A nanobody interface on a Burkholderia oxidoreductase

The surface this nanobody covers is a patch of helices and loops beside the edge of a beta strand, on an NADPH-dependent oxidoreductase from Burkholderia. It presents a mixture of nonpolar, polar and charged side chains.

Target sequence: MLKALIVSGSHRAQSQSGRVAKTLCQHFLPAHFSSITIHDLSEMDLPFWDEAVWDDASPWDAKLERVRRDQREADALIFVCPEWNGMAPPRLKNYFLFGDTGSLEDKPALIVAISAGVGGAYVVSELRSSGYKNTKLCYIPEHVIIRDVENSLTTAPQFAGDPIAERCRYAIRKLARYADALSEVRSQGSEPGAYPYGM

Starting nanobody: QVQLQESGGGLVQPGGSLRLSCAASGFTLSVYAMSWVRQAPGEGREWVSTIAWDGRDSYYADSVEGRFTIARDNVKNTLYLLMDSLKSDDTAVYYCARLVLTPDRITLGYWGQGTQVTVSS

Backbone model:
């Protein structure tokens, strides 16, 4: 079975992004993935990116190695992303800068946007349009938008008949199918060295 | 307290069948994905199968696919492993497990005491 990495994109303690990520980890992802790793950006205390990330003795070495190792080992990614002022959170955008060459390449990703109200669509559009040039990450065609998030997925025992729980089940099953397919793409290797950076 | 109790193991001849049961108490089974894991003598633990909370998705290790069936009865709070076409390589202690969330990952956190399955002539 495959390995998943889920990222909770809020830097706020006790966030709805963190709660939703944990709910997916505990109740939905285990049916499809043998290993599930969590990057909770409220707990990882990642610095803002700086050119020092390229230094051999970077002051961030341990934190960056965890991020890079867990990305390299993952077969699929899930981003749980709140929409703040119509934007993705700054810490999530910053997170995409820490990978090393190939750590996310040809890996499928599912966007799970969340909103306290009726938003969430702008963040999906923003994430699909950016962050892949040098990562070469492959967002799958499905995404989930959880509106009124405080009142959604709150009763872990009682998901039956919940439309949002059904959408999460469907999207995660599709993510697992892409993870199988794209693991085959990665096993075939890249063309030799002609284009080490994206477009 | 979360408790898992496996039963139904025993001695069986190659080609035989067994049904393992796992009684859960201290939590509601119907909201958790549940797994069977086995450990053969002198070996590490091997994942066998996982079933989703609602029973609609299930997955198997390659070594058992087509021969084993994981099932759940959420009313009885019980997990099952139906084993057919047993081979000597299936000899192991079988555990049912519930996942637990740690700060950075999901791990197999609650285990039963196990039930011995022995396949021999």
């Amino acid at each position: 079975m495959l390995k998943a990495l889920i990222v909770s994109g809020s830097h706020r303690a006790q966030s709805q992004s963190g709660r939703v990520a944990k709910t997916l980890c505990q109740h939905f992802l285990p049916a499809h993935f043998s290993s599930i790793t969590i990057h909770d950006l409220s707990e990882m205390d990642l610095p803002f990116w700086d050119e020092a990330v390229w230094d051999d003795a970077s002051p961030w070495d341990a934190k960056l190695e965890r991020v890079r190792r867990d990305q390299r080992e993952a077969d699929a990614l899930i981003f749980v992303c709140p929409e703040w002022n119509g934007m993705a959170p700054p810490r999530l955008k910053n997170y995409f800068l820490f990978g090393d060459t190939g750590s996310l390449e040809d890996k499928p990703a599912l966007i799970v946007a969340i909103s306290a109200g009726v938003g969430g669509a702008y963040v999906v559009s923003e994430l699909r349009s950016s962050g892949y040039k040098n990562t070469k990450l492959c967002y799958i065609p499905e995404h989930v938008i959880i509106r009124d998030v405080e009142n959604s997925l709150t009763t872990a025992p009682q998901f039956a008949g919940d439309p949002i729980a059904e959408r999460c089940r469907y999207a995660i099953r599709k993510l697992a199918r892409y993870a199988d397919a794209l693991s085959e793409v990665r096993s075939q290797g890249s063309e030799p060295g002609a284009y080490p950076y994206g477009m | 307290q979360v408790q898992l109790q496996e039963s139904g193991g025993g001695l069986v001849q190659p080609g035989g069948s067994l049904r393992l049961s796992c009684a859960a108490s201290g939590f509601t089974l119907s909201v958790y994905a549940m797994s069977w894991v086995r450990q053969a003598p002198g070996e590490g633990r091997e994942w066998v199968s996982t079933i989703a909370w609602d029973g609609r998705d299930s997955y198997y290790a390659d070594s058992v696919e087509g021969r084993f069936t994981i099932a759940r009865d959420n009313v009885k709070n019980t997990l099952y492993l139906l084993m057919d076409s047993l081979k000597s390589d299936d000899t192991a202690v079988y555990y049912c497990a519930r996942l637990v969330l740690t700060p950075d990952r999901i791990t197999l956190g609650y285990w039963g005491q196990g039930t011995q399955v022995t396949v021999s002539s």

Residues are numbered sequentially along each chain, not by an antibody scheme. In the starting complex, the binder's CDR1 loop lies against target Gln26, His27 and Pro30, CDR2 faces Glu166, Arg169 and Arg173, and CDR3 runs along the strand carrying Ile36 and Ile38.

Structures and outcomes alike are computed: each verdict comes from a predicted interface, not a laboratory assay. Each trial makes one mutation in the best design so far, called the reference, and is compared with it.

Trial 1 changes binder Ile106 to Leu in CDR3. The isoleucine rests against target Cys25 and Ile36, and its backbone hydrogen bonds to that of Ile36. The variant ranks better and becomes the reference. Leucine keeps both interactions with Ile36 and touches target Gln26 and Pro30, while binder Tyr59 gains contacts with target Leu2, Phe33 and Ser34. Moving the side chain's branch point may let the binder settle a little differently.

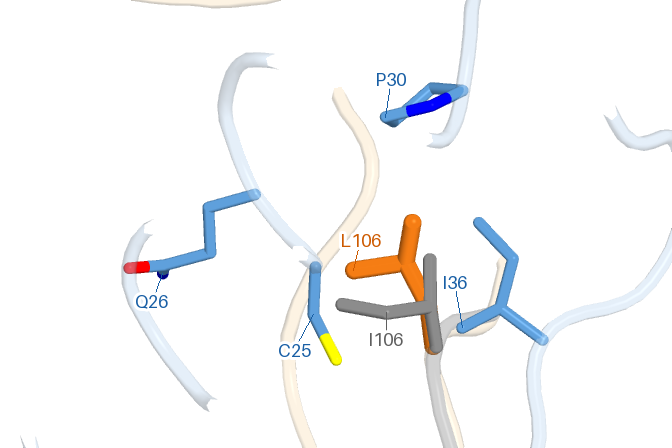
Binder Ile106 to Leu, with the old side chain in gray, the new one in orange, and target Cys25, Gln26, Pro30 and Ile36 in blue. In every panel, a dashed line is a polar contact in that particular model; some don't hold up in repeat predictions, and the text doesn't count them.

Trial 2 takes binder Ala33 to Leu, at a CDR1 position whose methyl group sits on target Pro30. The result ranks far worse, and alanine stays. There is no reliable model of the complex to inspect, but a plausible reading is that the space against the rigid proline ring cannot hold a much larger group.

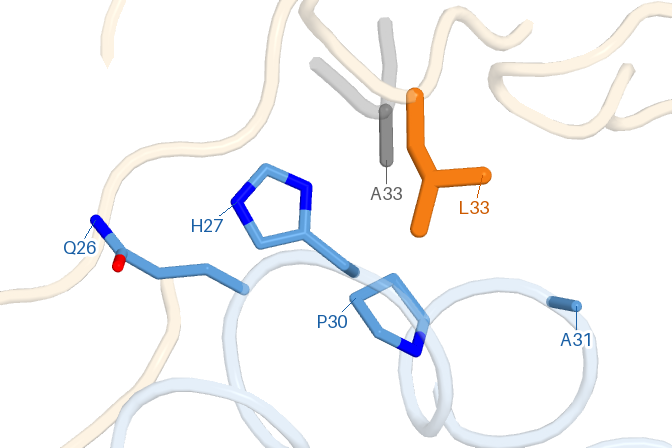
Binder Ala33 to Leu, with target Gln26, His27, Pro30 and Ala31.

Also in CDR1, trial 3 mutates Val31 to Asp. The valine touches target Pro157 and hydrogen bonds through its backbone to target His27. This design comes out far behind in the prediction and is dropped. Its placement on the target is uncertain, so contacts cannot explain the loss. A charge beside a nonpolar ring may be costly, at least in this version of the binder.

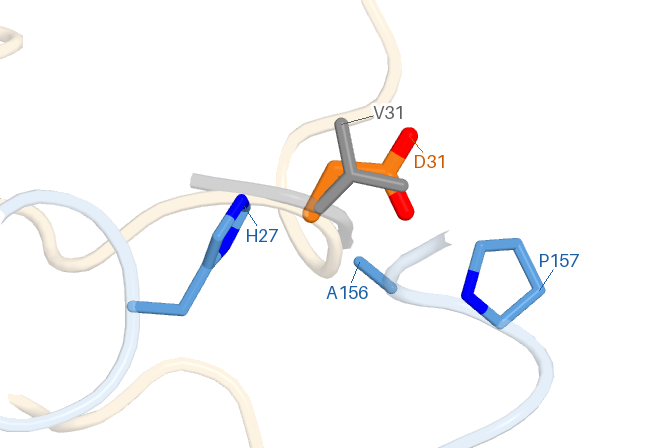
Binder Val31 to Asp, near target His27, Ala156 and Pro157.

Trial 4 changes binder Thr50 to Tyr in CDR2, where the threonine leans on target Pro30. The mutation is predicted to weaken binding greatly, so the reference stands. No dependable binding arrangement emerges. Tyrosine retains a hydroxyl but adds a large ring, which probably needs more room than this spot offers.

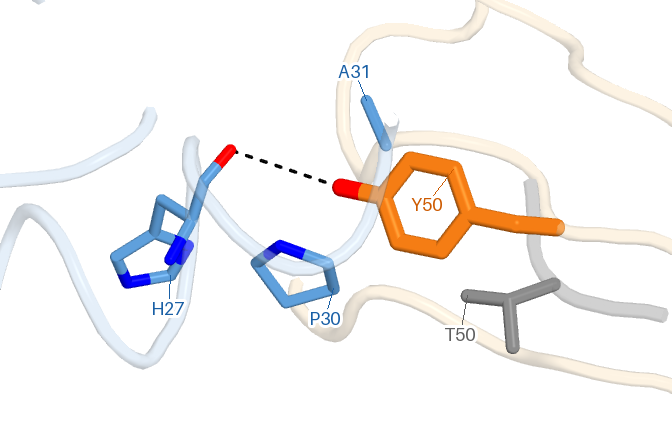
Binder Thr50 to Tyr, beside target His27, Pro30 and Ala31.

In trial 5 the mutation is Arg56 to Tyr, in CDR2. The arginine forms a salt bridge with target Glu166, while also lying against target Arg169, which shares its positive charge. The variant ranks far worse and is set aside, with no trustworthy position on the target. Tyrosine removes both the repulsion and the attraction, and the result suggests that the attraction matters more.

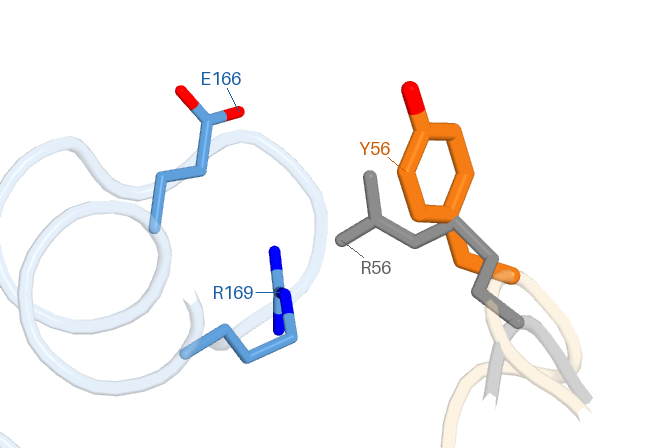
Binder Arg56 to Tyr, with target Glu166 and Arg169.

Trial 6 takes the same Arg56 to Gly, removing the side chain that meets target Glu166 and Arg169. This design is predicted to bind much worse, and arginine remains. The complex cannot be modelled with confidence. Loss of the salt bridge is a likely cause, and glycine may also make the loop more flexible.

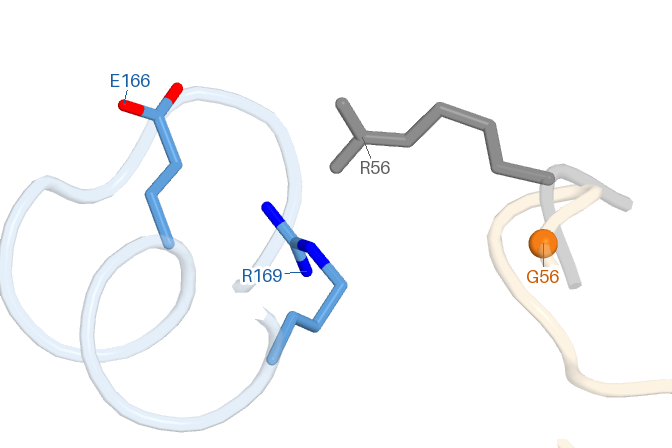
Binder Arg56 to Gly, beside target Glu166 and Arg169.

One position along, trial 7 changes binder Asp57 to Ser. The aspartate touches target His32 and makes salt bridges with target Arg169 and Arg173. The prediction puts the variant far behind the reference, which keeps its aspartate. No clear bound structure results. Serine can hydrogen bond, but a short neutral side chain is probably a poor substitute for a carboxylate facing arginines.

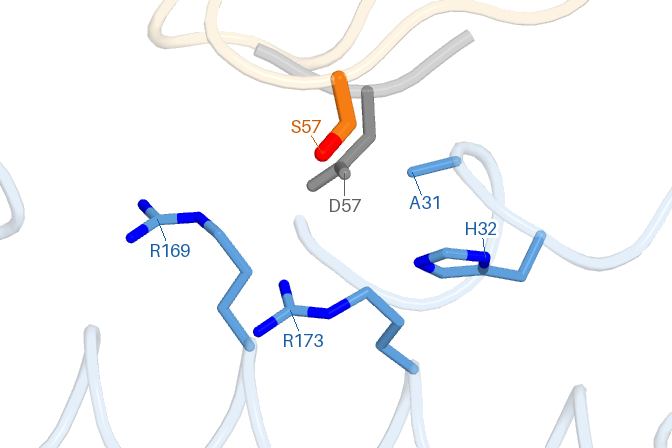
Binder Asp57 to Ser, with target Ala31, His32, Arg169 and Arg173.

Trial 8 mutates Trp53 to Leu in CDR2, where the tryptophan lies against target His27 and Phe159. It ranks far worse and is not kept. The prediction leaves the binder's position unresolved. Leucine is still hydrophobic, so the loss suggests that these target rings are better served by a broad, flat aromatic partner.

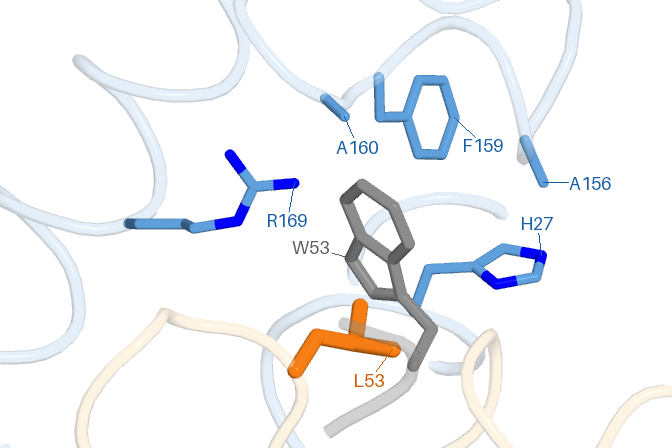
Binder Trp53 to Leu, among target His27, Ala156, Phe159, Ala160 and Arg169.

Trial 9 changes binder Arg56 to Gln, putting a neutral polar side chain where arginine pairs with target Glu166 and rests on Arg169. Predicted binding is much weaker, and the reference is unchanged. Glutamine hydrogen bonds to Arg169, but the salt bridge is gone. Elsewhere, binder Trp47, Thr50 and Tyr59 lose their respective contacts with target Ser34, Pro30 and Leu2, and binder Arg105 approaches the similarly charged target Arg69. Tyrosine, glycine and glutamine differ widely in shape, so their shared lack of positive charge is the simplest explanation.

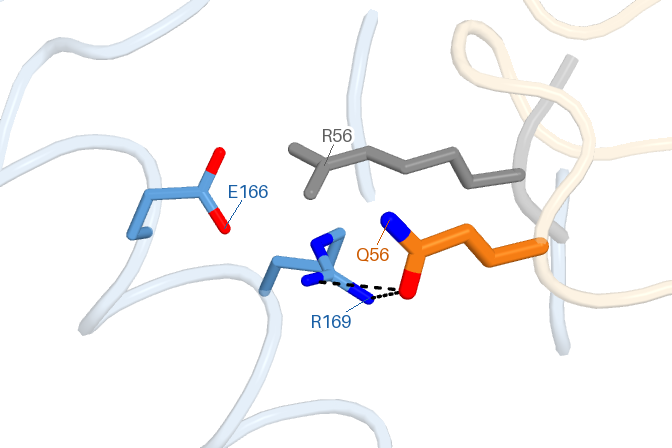
Binder Arg56 to Gln, near target Glu166 and Arg169.

In CDR3, trial 10 takes Leu101 to Val. The leucine contacts target Lys22, Cys25, Gln26 and Ile38. Valine comes out ahead in the prediction and joins Leu106 in the reference. It no longer reaches Ile38 but holds the other contacts, while target Gln26 gains a contact with binder Tyr32 and a hydrogen bond with the backbone of binder Leu99. A shorter nonpolar side chain may let these neighbours sit closer to the helix.

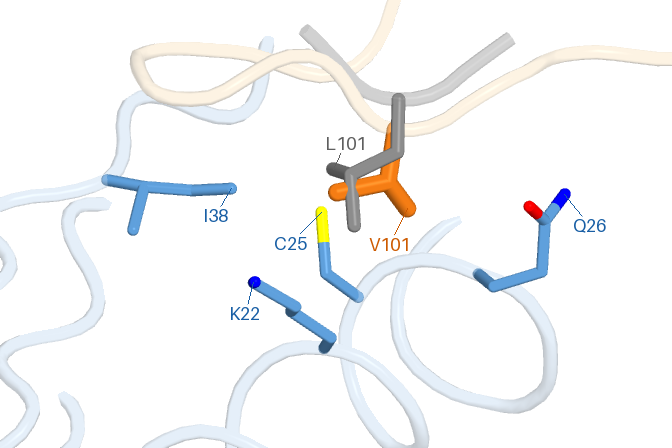
Binder Leu101 to Val, with target Lys22, Cys25, Gln26 and Ile38.

Trial 11 changes binder Leu106 to Val. In the current reference, the leucine touches target Cys25, Pro30 and Ile36 and pairs its backbone with that of Ile36. The mutation is predicted to strengthen binding and is carried forward. Valine gives up Pro30 and retains the rest. Its contacts match those of the original isoleucine, so they do not explain the ranking. Subtle fit may matter here, perhaps influenced by the valine now at position 101.

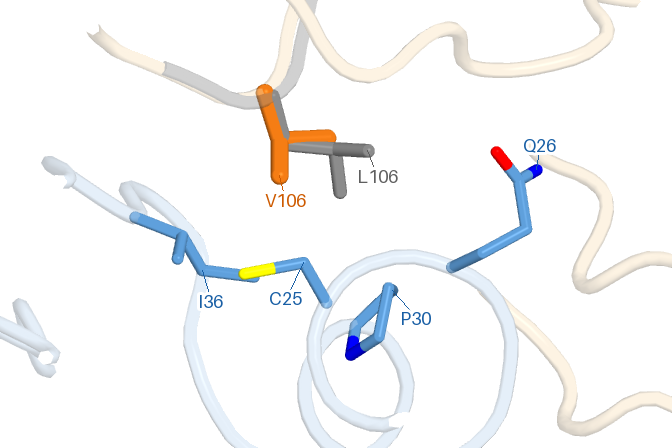
Binder Leu106 to Val, beside target Cys25, Gln26, Pro30 and Ile36.

Trial 12 mutates binder Thr50 to Leu, at the CDR2 position that meets target Pro30. The design ranks far worse, so threonine stays. Leucine touches both Pro30 and Ala31, and target His32 gains a hydrogen bond with binder Tyr59 while losing contact with binder Asp57. As with tyrosine at this position, added bulk may disturb the surrounding fit. Touching more of the target does not in itself improve a design.

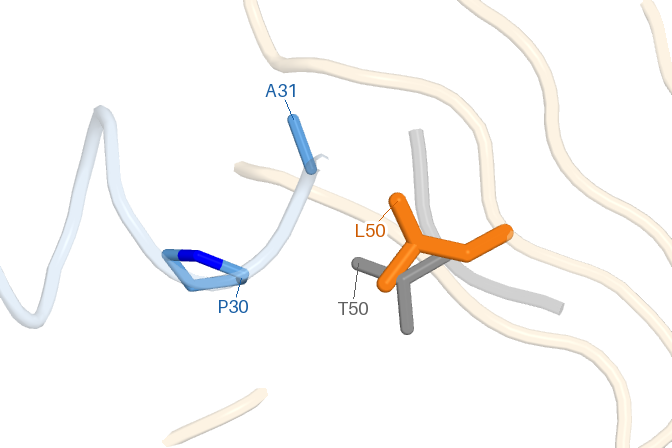
Binder Thr50 to Leu, with target Pro30 and Ala31.

In trial 13 the change is binder Val101 to Asp, where the valine sits against target Lys22, Cys25 and Gln26. The variant falls far behind in the prediction and is discarded. It yields no convincing complex. Aspartate could in principle pair with the lysine, but stripping water from its charge and losing the nonpolar packing probably cost more.

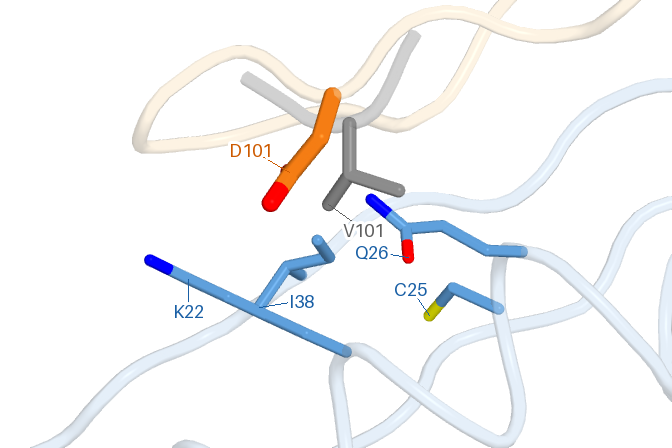
Binder Val101 to Asp, near target Lys22, Cys25, Gln26 and Ile38.

Trial 14 applies Val31 to Asp again, now in a binder with valines at 101 and 106. Here Val31 touches target Ala156 and Pro157 and makes its backbone hydrogen bond to target His27. The variant ranks about the same, and the reference keeps valine. Aspartate only grazes those residues and target Gln26. Binder Trp53 loses contact with target Ala160, and binder Arg56 moves near target Arg173. These shifts do not explain the contrast with trial 3, though the revised CDR3 may make the interface more tolerant of a change in CDR1.

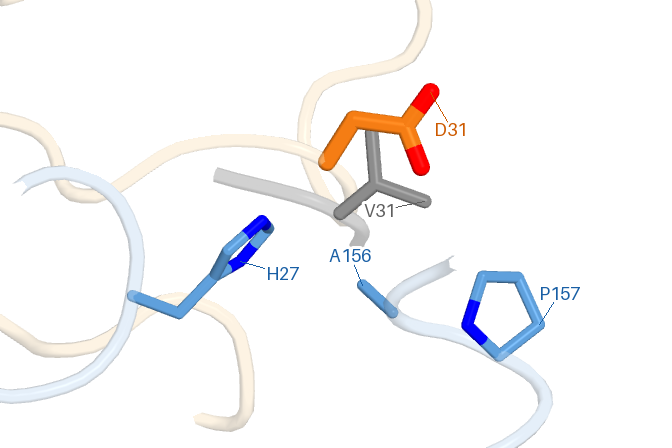
Binder Val31 to Asp, with target His27, Ala156 and Pro157.

Trial 15 changes Leu29 to Phe, at a CDR1 position with no consistent contact with the target. This variant is predicted to bind better and becomes the reference. Phenylalanine makes no lasting contact either, but binder Val31 shifts from target Pro157 to Phe159, and binder Trp53 leaves target His27. The effect is probably indirect, with the larger ring altering how the loop sits.

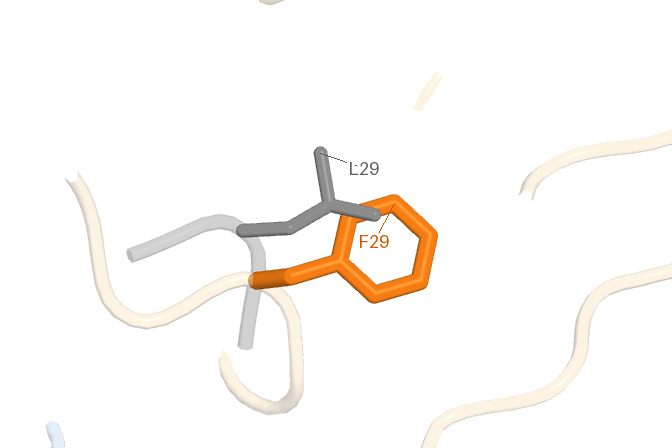
Binder Leu29 to Phe, with no target residue close enough to be drawn.

That variant is the best design overall. It differs from the start by Leu29 to Phe, Leu101 to Val and Ile106 to Val, ranks far better than the start, and has a confidently predicted interface.

Final nanobody: QVQLQESGGGLVQPGGSLRLSCAASGFTFSVYAMSWVRQAPGEGREWVSTIAWDGRDSYYADSVEGRFTIARDNVKNTLYLLMDSLKSDDTAVYYCARLVVTPDRVTLGYWGQGTQVTVSS

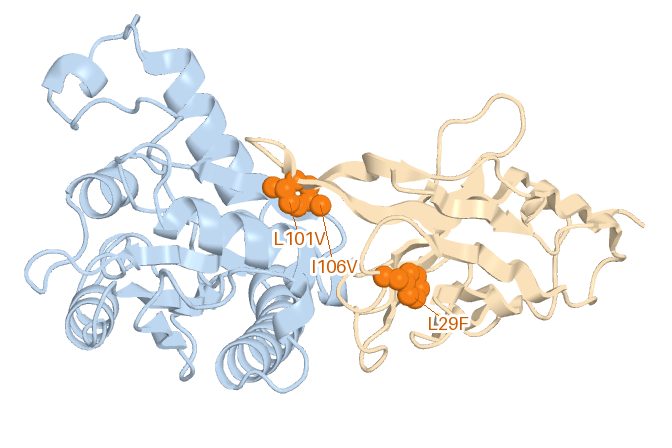
The whole final complex, with the target in pale blue, the binder in pale orange and the side chains that differ from the start as orange spheres.

Against this target, the predictions favor a CDR2 with complementary charges: binder Arg56 for target Glu166, and binder Asp57 for target Arg169 and Arg173. They also favor the large aromatic Trp53 against target Phe159. Binder Asp54 pairs with target Arg169, and binder Tyr59 lies along target residues 30 to 34, though neither is varied here. In CDR3, the backbones of Asp104 and Val106 hydrogen bond to the target strand at Ile38 and Ile36, and compact nonpolar valines at 101 and 106 rank best of the residues tried beside target Cys25. In CDR1, phenylalanine is preferred to leucine at 29, apparently as support for the loop.

The predictions disfavor neutralizing binder positions 56 or 57, trading the ring at 53 for leucine, or putting a negative charge at 101, and aspartate at 31 brings no gain at best. They also favor keeping binder Ala33 and Thr50 small, since every larger residue tried at these two positions facing target Pro30 ranks far worse.